Student: The target is a DNA alkylation repair enzyme from Jannaschia.

Target sequence: MSGEDAVEGPAARHALQAKKAEIVEALRNLGETDRAAKDRAANRTDRETWGVPGEALNELAKDLRGALSVDQRVLIADAIWRDGVFDGRLLACKLLTQARIRPDGGAWTLLSAWVFHFDCRAIADAGAGALQRRLMADPERSEVLDEWAGASNVWTRRSVFAATAGFAKLVHPSDAQMAVRERVLGWAETMRDDKRPVIRQAIDAWLRDLSKHDPDRVAAFRAG

Starting binder: MEINILRWKEPDEYEVTLLVQYKKKVYRFSEASETKTFEEIVKELLKEAYKYIKKLEKKDAKQ

The predicted pose of the binder on its target:
């Protein structure tokens, strides 16, 4: 008994694997050797890296979001993420980055598990972009982020700010959206003295955005 | 435990996948059939997922 049962009928199983292989090959063919070295250095990652330029990655993701159903995008993103290639994980996050995904439970399930495995800035940023759309779609999901805020992984902790940046920018937040703001401010208070620069920078960026829309609340946070 | 039921369908509706989140990992259970209904496949996959997760729970409790 395993977590992945054998598919009845080879065609159905081969269709997923064939499409995944086609996509991975297209992604790899966009890679540039000199850029791969720069990406590895900039992200301090030891992951396999193909050096796909950001614009090319975004265009491939856009084409795939248009060509694949929601379920296909989730299954492909899962399969590509599991390979652990740097450019693949960026693509997996981009496949799930869309304001309207219906149903969106599969995207949320993958992203909220992946956050514990963020290990560099580029992947964490791509994941935060996708997570932000899912949090905007259902603000009560912010309760799940309490566990991220307590994680030993700095990129996981940082994501509570990176994935909620849009809430600080709202002009007319609903009561539910205001509750998310208060939750983030609670995490900012808990991590006020965090020694890691990426955490302090994330807090500062989040507060700077909020000050444009609710300066009194930022003043109250800093006075307390 | 979060469970998502997904189809790989074009146009034959043959393969169903559960994505099951347990302790920060996602487990995948897939089944395809030309003779079973969607509902029959889902019920079978849920049984398999439940059995598998219960085994993981027992293993984790012993550690």

Tutor: The structures and the shifts in binding are all computed predictions, not measurements.

Student: What does K9P/A32V do? Binder K9 only grazes target Q72, and binder A32 brushes target V7, E8 and A12.

Tutor: It ranks far worse than the start, with no reliable placement on the target. Proline lacks a backbone NH and may distort the binder's first strand, though valine could also be responsible.

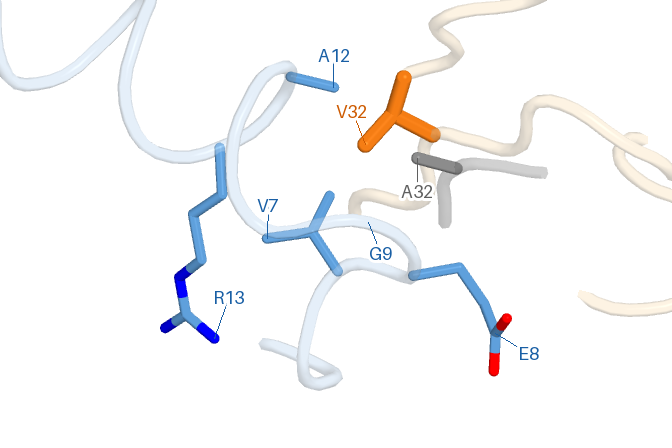
A32V is overlaid on the earlier pose near target V7, E8 and A12, with the old side chain gray, the new one orange and target residues blue. The close-ups each come from a single predicted structure, whose polar contacts are dashed; only those that persist from model to model count as bonds in the text.

Student: How about E15Q/A32R? Binder E15, on the second strand, rests against target A12, which A32 brushes from the third strand.

Tutor: The pair is predicted to be very harmful, and no convincing pose emerges. A long arginine might crowd this part of the target, but its effect can't be separated from the glutamine's.

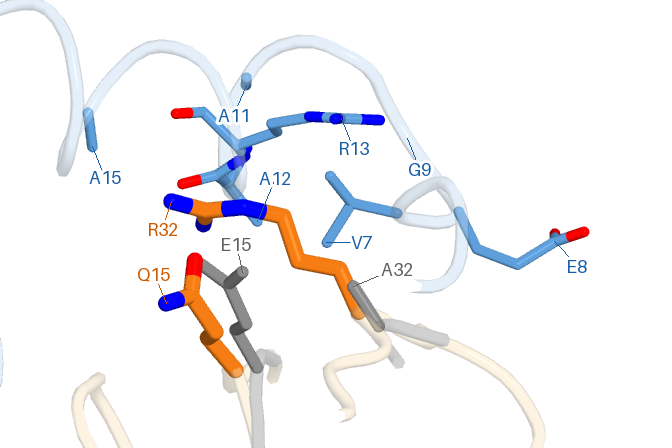
E15Q/A32R is overlaid on the earlier pose near target V7, E8 and A12.

Student: And L6E/F29L? On the first strand, binder L6 sits against target D71, V74 and L75, while binder F29 hardly reaches target G3.

Tutor: This comes out far behind in the prediction, without a dependable pose. Glutamate would put a negative charge on a largely nonpolar patch beside acidic D71, which seems the likelier cause.

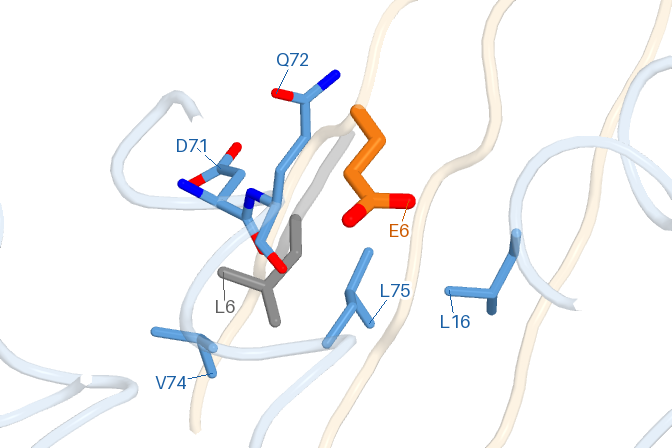
L6E is overlaid on the earlier pose by target D71, V74 and L75.

Student: L6A/E15R alters that same leucine and the glutamate against target A12. What happens?

Tutor: It ranks far worse, and its placement is uncertain. Alanine may be too short to cover target V74 and L75, and arginine may be unwelcome near target R13.

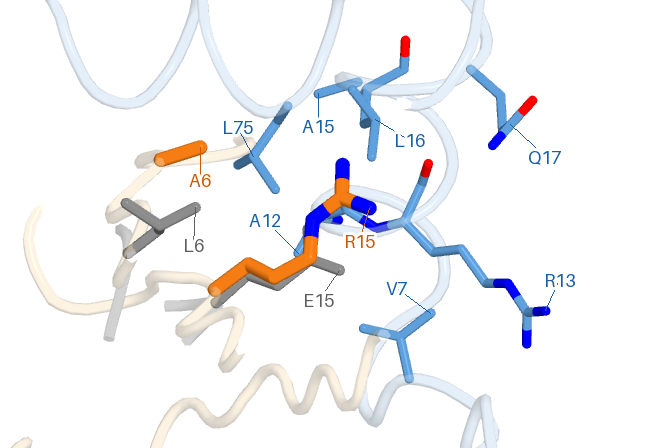
L6A/E15R is overlaid on the earlier pose near target A12, R13 and L75.

Student: What about K24R? This binder loop lysine lies against target F116 and forms a salt bridge with target E147.

Tutor: The modelled interaction gets stronger, making this the running best. Arginine keeps both partners, and its flat, charged tip may suit an aromatic ring beside a carboxylate. Elsewhere, binder E10, Y27 and R28 gain contacts with target A15, D5 and V7, respectively.

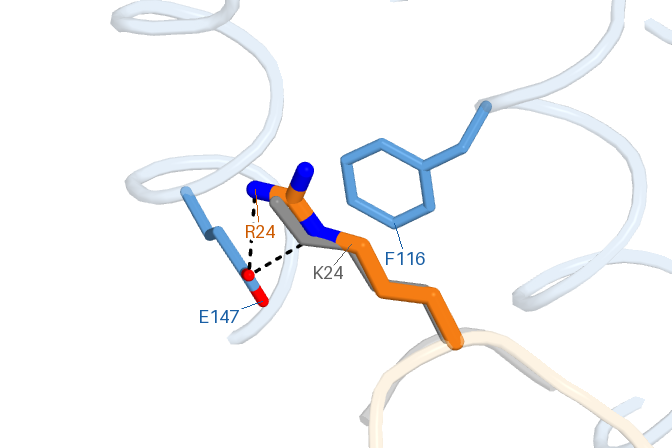
K24R is shown with target F116 and E147.

Student: What does E13S/E15M do on the second strand? Binder E13 has no steady partner, and E15 now sits near the like charge of target E8.

Tutor: It comes out far ahead in the prediction and becomes the running best. S13 touches target P10 and hydrogen bonds to the backbone of A11 and A12, while M15 meets target A12 and L16. The pose shifts, bringing binder E10 onto target A12 and binder A32 onto target P10, and giving up contacts with target D5, V7 and E8. Less repulsion, new hydrogen bonds and nonpolar packing could all contribute.

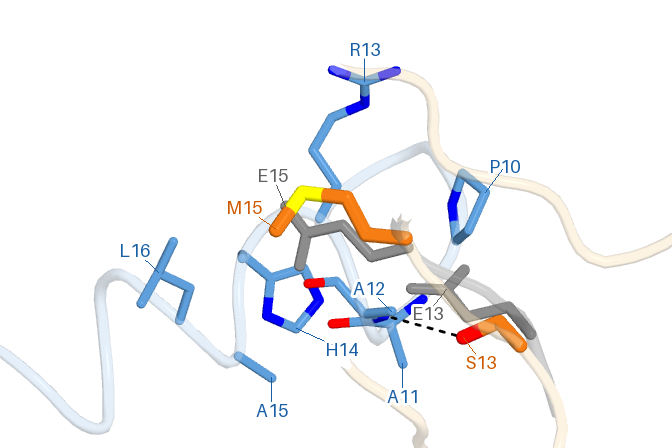
E13S/E15M is shown with target P10, A11, A12 and L16.

Student: And W8V/S33M? Binder W8, on the first strand, nestles among target A15, L16, K19, Q72, L75 and I76. Binder S33 skims target P10.

Tutor: The design ranks far worse and has no trustworthy pose. Valine probably can't fill the space the tryptophan occupies between target helices, although methionine may add to the loss.

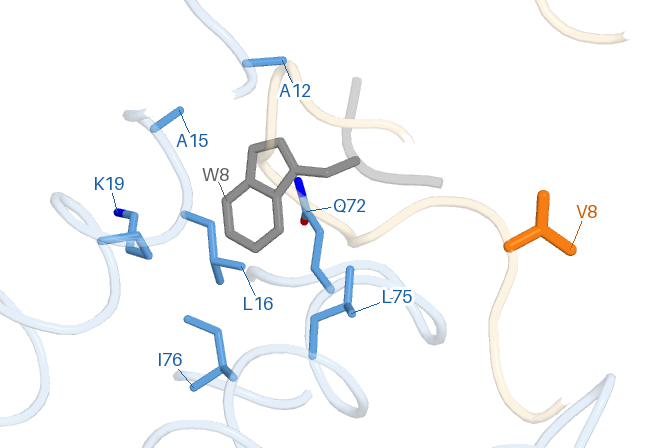
W8V is overlaid on the earlier pose among target L16, K19, Q72 and L75.

Student: How does S13E/Q21R fare? Binder S13 holds the target backbone at A11 and A12, and binder Q21 hydrogen bonds to target S112 and the backbone of T109.

Tutor: It is predicted to be very harmful, leaving the placement unresolved. Restoring glutamate probably sacrifices serine's hydrogen bonds, and arginine may fit poorly where glutamine sits.

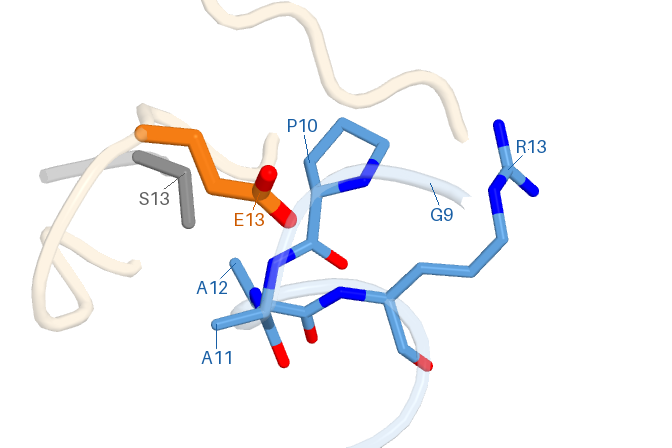
S13E is overlaid on the earlier pose near target P10, A11 and A12.

Student: L19M/Q21M replaces that glutamine too, along with a second-strand leucine resting on target L110. What follows?

Tutor: The pair is predicted to be harmless but no better, so the running best stays. M19 reaches target V74 as well as L110, and M21 lies against target T109, S112 and A113. The added packing may offset the lost hydrogen bonds.

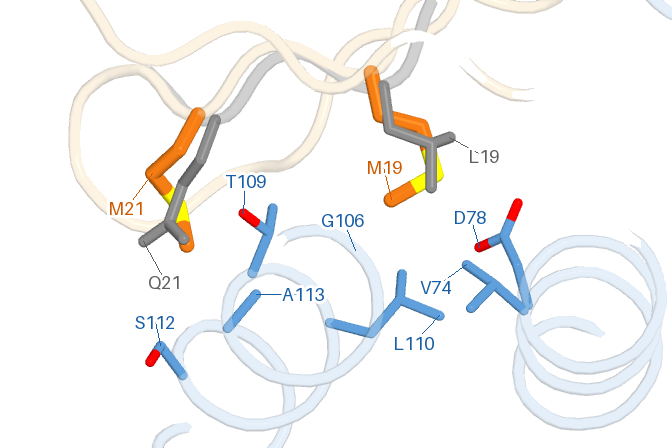
L19M/Q21M is shown with target V74, T109, L110, S112 and A113.

Student: What about E2K alone? Binder E2 makes only glancing contact with target W108 and T109.

Tutor: It falls far behind in the prediction, with no reliable pose. The charge reversal may matter, but such light contacts don't explain the loss.

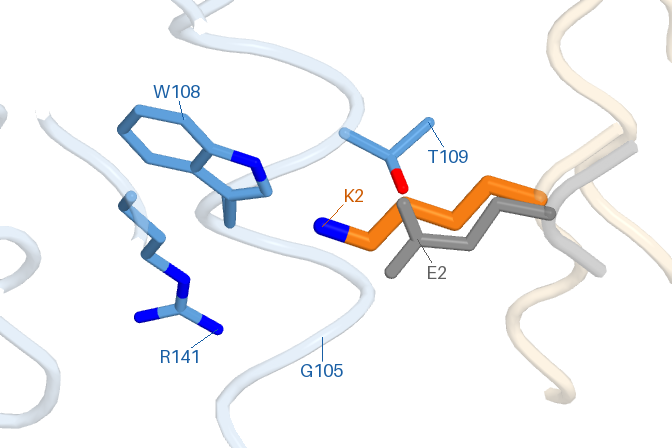
E2K is overlaid on the earlier pose near target W108, T109 and R141.

Student: And R28H/A32L on the third strand? Binder R28 forms a salt bridge with target D78 and leans on target R82 despite their like charges. Binder A32 touches target P10 and R13.

Tutor: The modelled interaction gets much weaker. The pose shifts, with H28 meeting target A6 and E8, and L32 meeting target A11 and A12. Binder E10 and S13 lose packing too. Either the missing salt bridge or leucine's bulk could be displacing the binder.

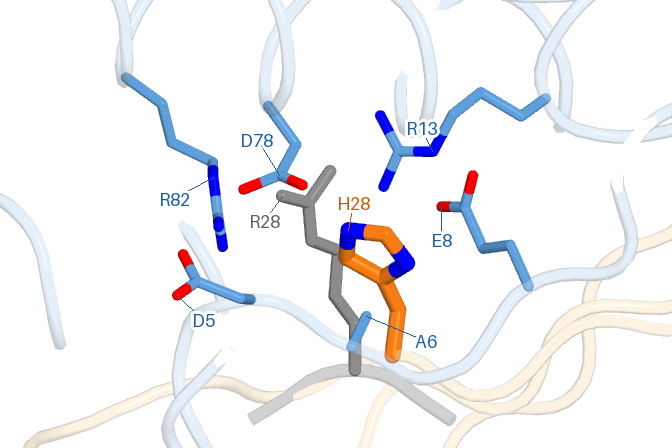
R28H is shown with target A6, E8, D78 and R82.

Student: What does Y14Q/M15L do? Binder Y14 just brushes target A12, while M15 lies against target A12 and L16.

Tutor: It is predicted to be helpful and becomes the running best. Both positions keep their partners. Binder Q21 and R28 gain packing on target T109 and D78, respectively, while binder S13 and V26 lose some contacts. The less flexible leucine may fit this nonpolar patch more neatly, but Q14 could share the credit.

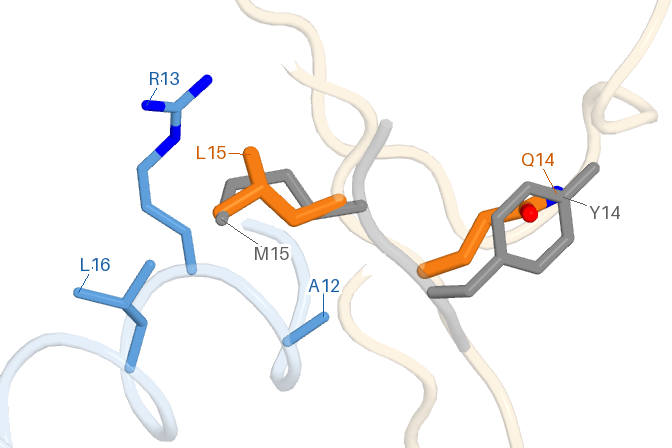
Y14Q/M15L is shown with target A12, R13 and L16.

Student: How about E10R/Q14H? Binder E10 rests on target A12 and A15, and Q14 grazes A12.

Tutor: That ranks far worse, with no convincing placement. Arginine might be repelled by target R13, though the histidine can't be ruled out.

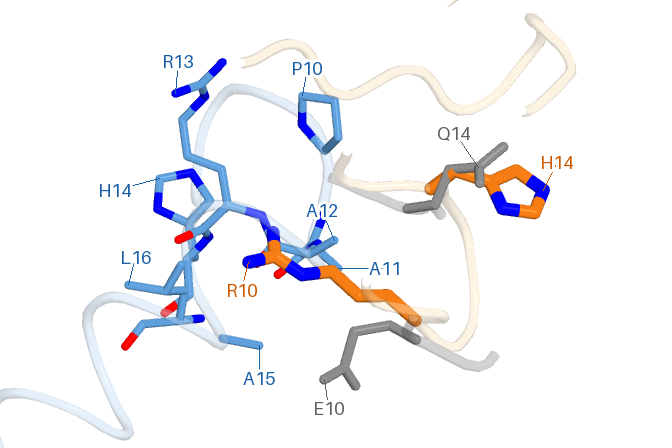
E10R/Q14H is overlaid on the earlier pose near target A12, R13 and A15.

Student: And R7D/E34D? Binder R7 hydrogen bonds through its backbone to target D71, and binder E34, in a loop, touches target P10.

Tutor: It comes out far behind in the prediction and lacks a dependable pose. Aspartate at position 7 may repel D71 or unsettle the strand, while the shorter D34 may fail to reach P10.

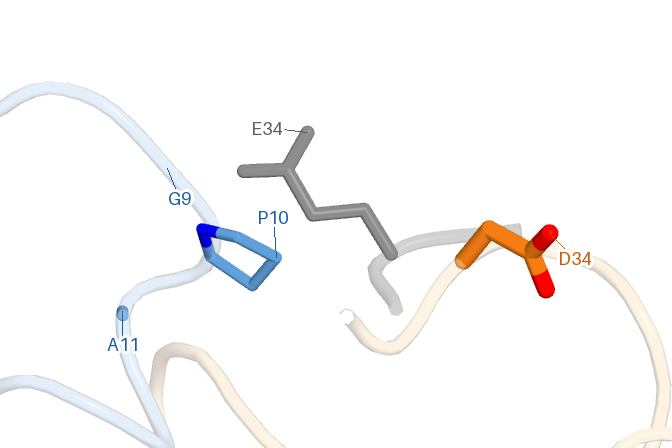
E34D is overlaid on the earlier pose by target G9, P10 and A11.

Student: What happens with K62L? That lysine, in the binder's helix, has no steady target contact.

Tutor: It ranks about the same and isn't kept. Leucine finds no partner either, presumably because it sits away from the interface.

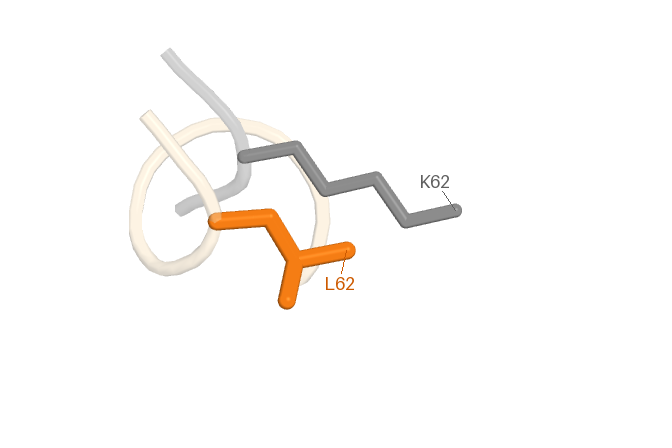
K62L is shown with no target residue close enough to draw.

Student: What about R7K, where the binder's backbone bonds to target D71?

Tutor: The modelled interaction is essentially unchanged, and the running best keeps R7. Lysine preserves the bond, and binder S13 regains contact with target P10. A backbone bond plausibly tolerates swapping one long, positive side chain for another.

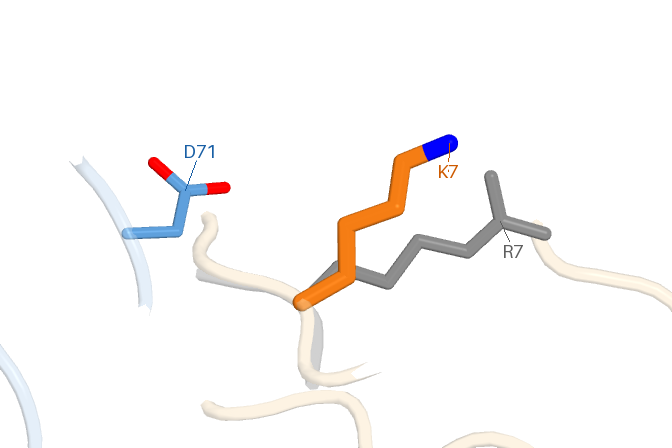
R7K is shown with target D71.

Student: And W8Q, at the tryptophan that spans target A15, L16, K19, Q72, L75 and I76?

Tutor: It is predicted to be very harmful. Glutamine touches and hydrogen bonds to Q72 but loses the other partners, and binder Q21 and R28 lose packing as well. As a lone change, it suggests that a hydrogen bond can't replace the ring's broad nonpolar surface.

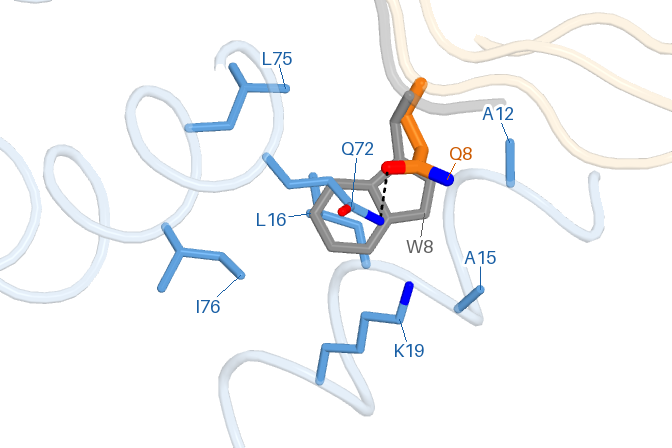
W8Q is shown among target A15, L16, K19, Q72, L75 and I76.

Student: Which design is best overall?

Tutor: The one carrying E13S/Y14Q/E15L/K24R relative to the start. It ranks far better than the start, and its interface is predicted with confidence.

Its sequence: MEINILRWKEPDSQLVTLLVQYKRKVYRFSEASETKTFEEIVKELLKEAYKYIKKLEKKDAKQ

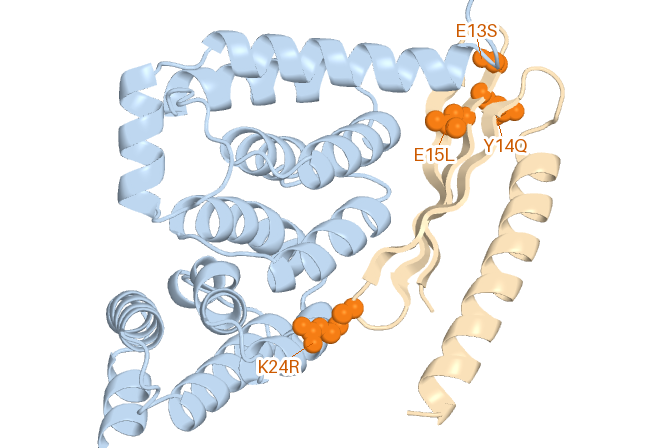
The whole complex shows the target in pale blue and the binder in pale orange, with side chains that differ from the start as orange spheres.

Student: So what does this target want from a binder?

Tutor: The predictions favor strands that lay nonpolar side chains across the target's helices. The clearest case is a large aromatic at binder position 8, between target L16 and L75. Paired changes also point to leucine at 6, against target V74 and L75, and leucine or methionine at 15 and 19, against target L16 and L110, respectively.

Around that core, they favor a small hydrogen-bonding residue at binder position 13 and arginine at 24, by target F116 and E147. Binder R28, paired with target D78, looks worth keeping, and position 21 accepts glutamine or, alongside M19, methionine. Binder N4 hydrogen bonds to target G105, G106 and T109, though no change tests it.

They argue most directly against shrinking W8 or putting lysine at position 2. Proline at 9, larger residues at 32, acids at 6, 7 or 13, and arginine at 10 also look risky, but each is judged only in company with another change.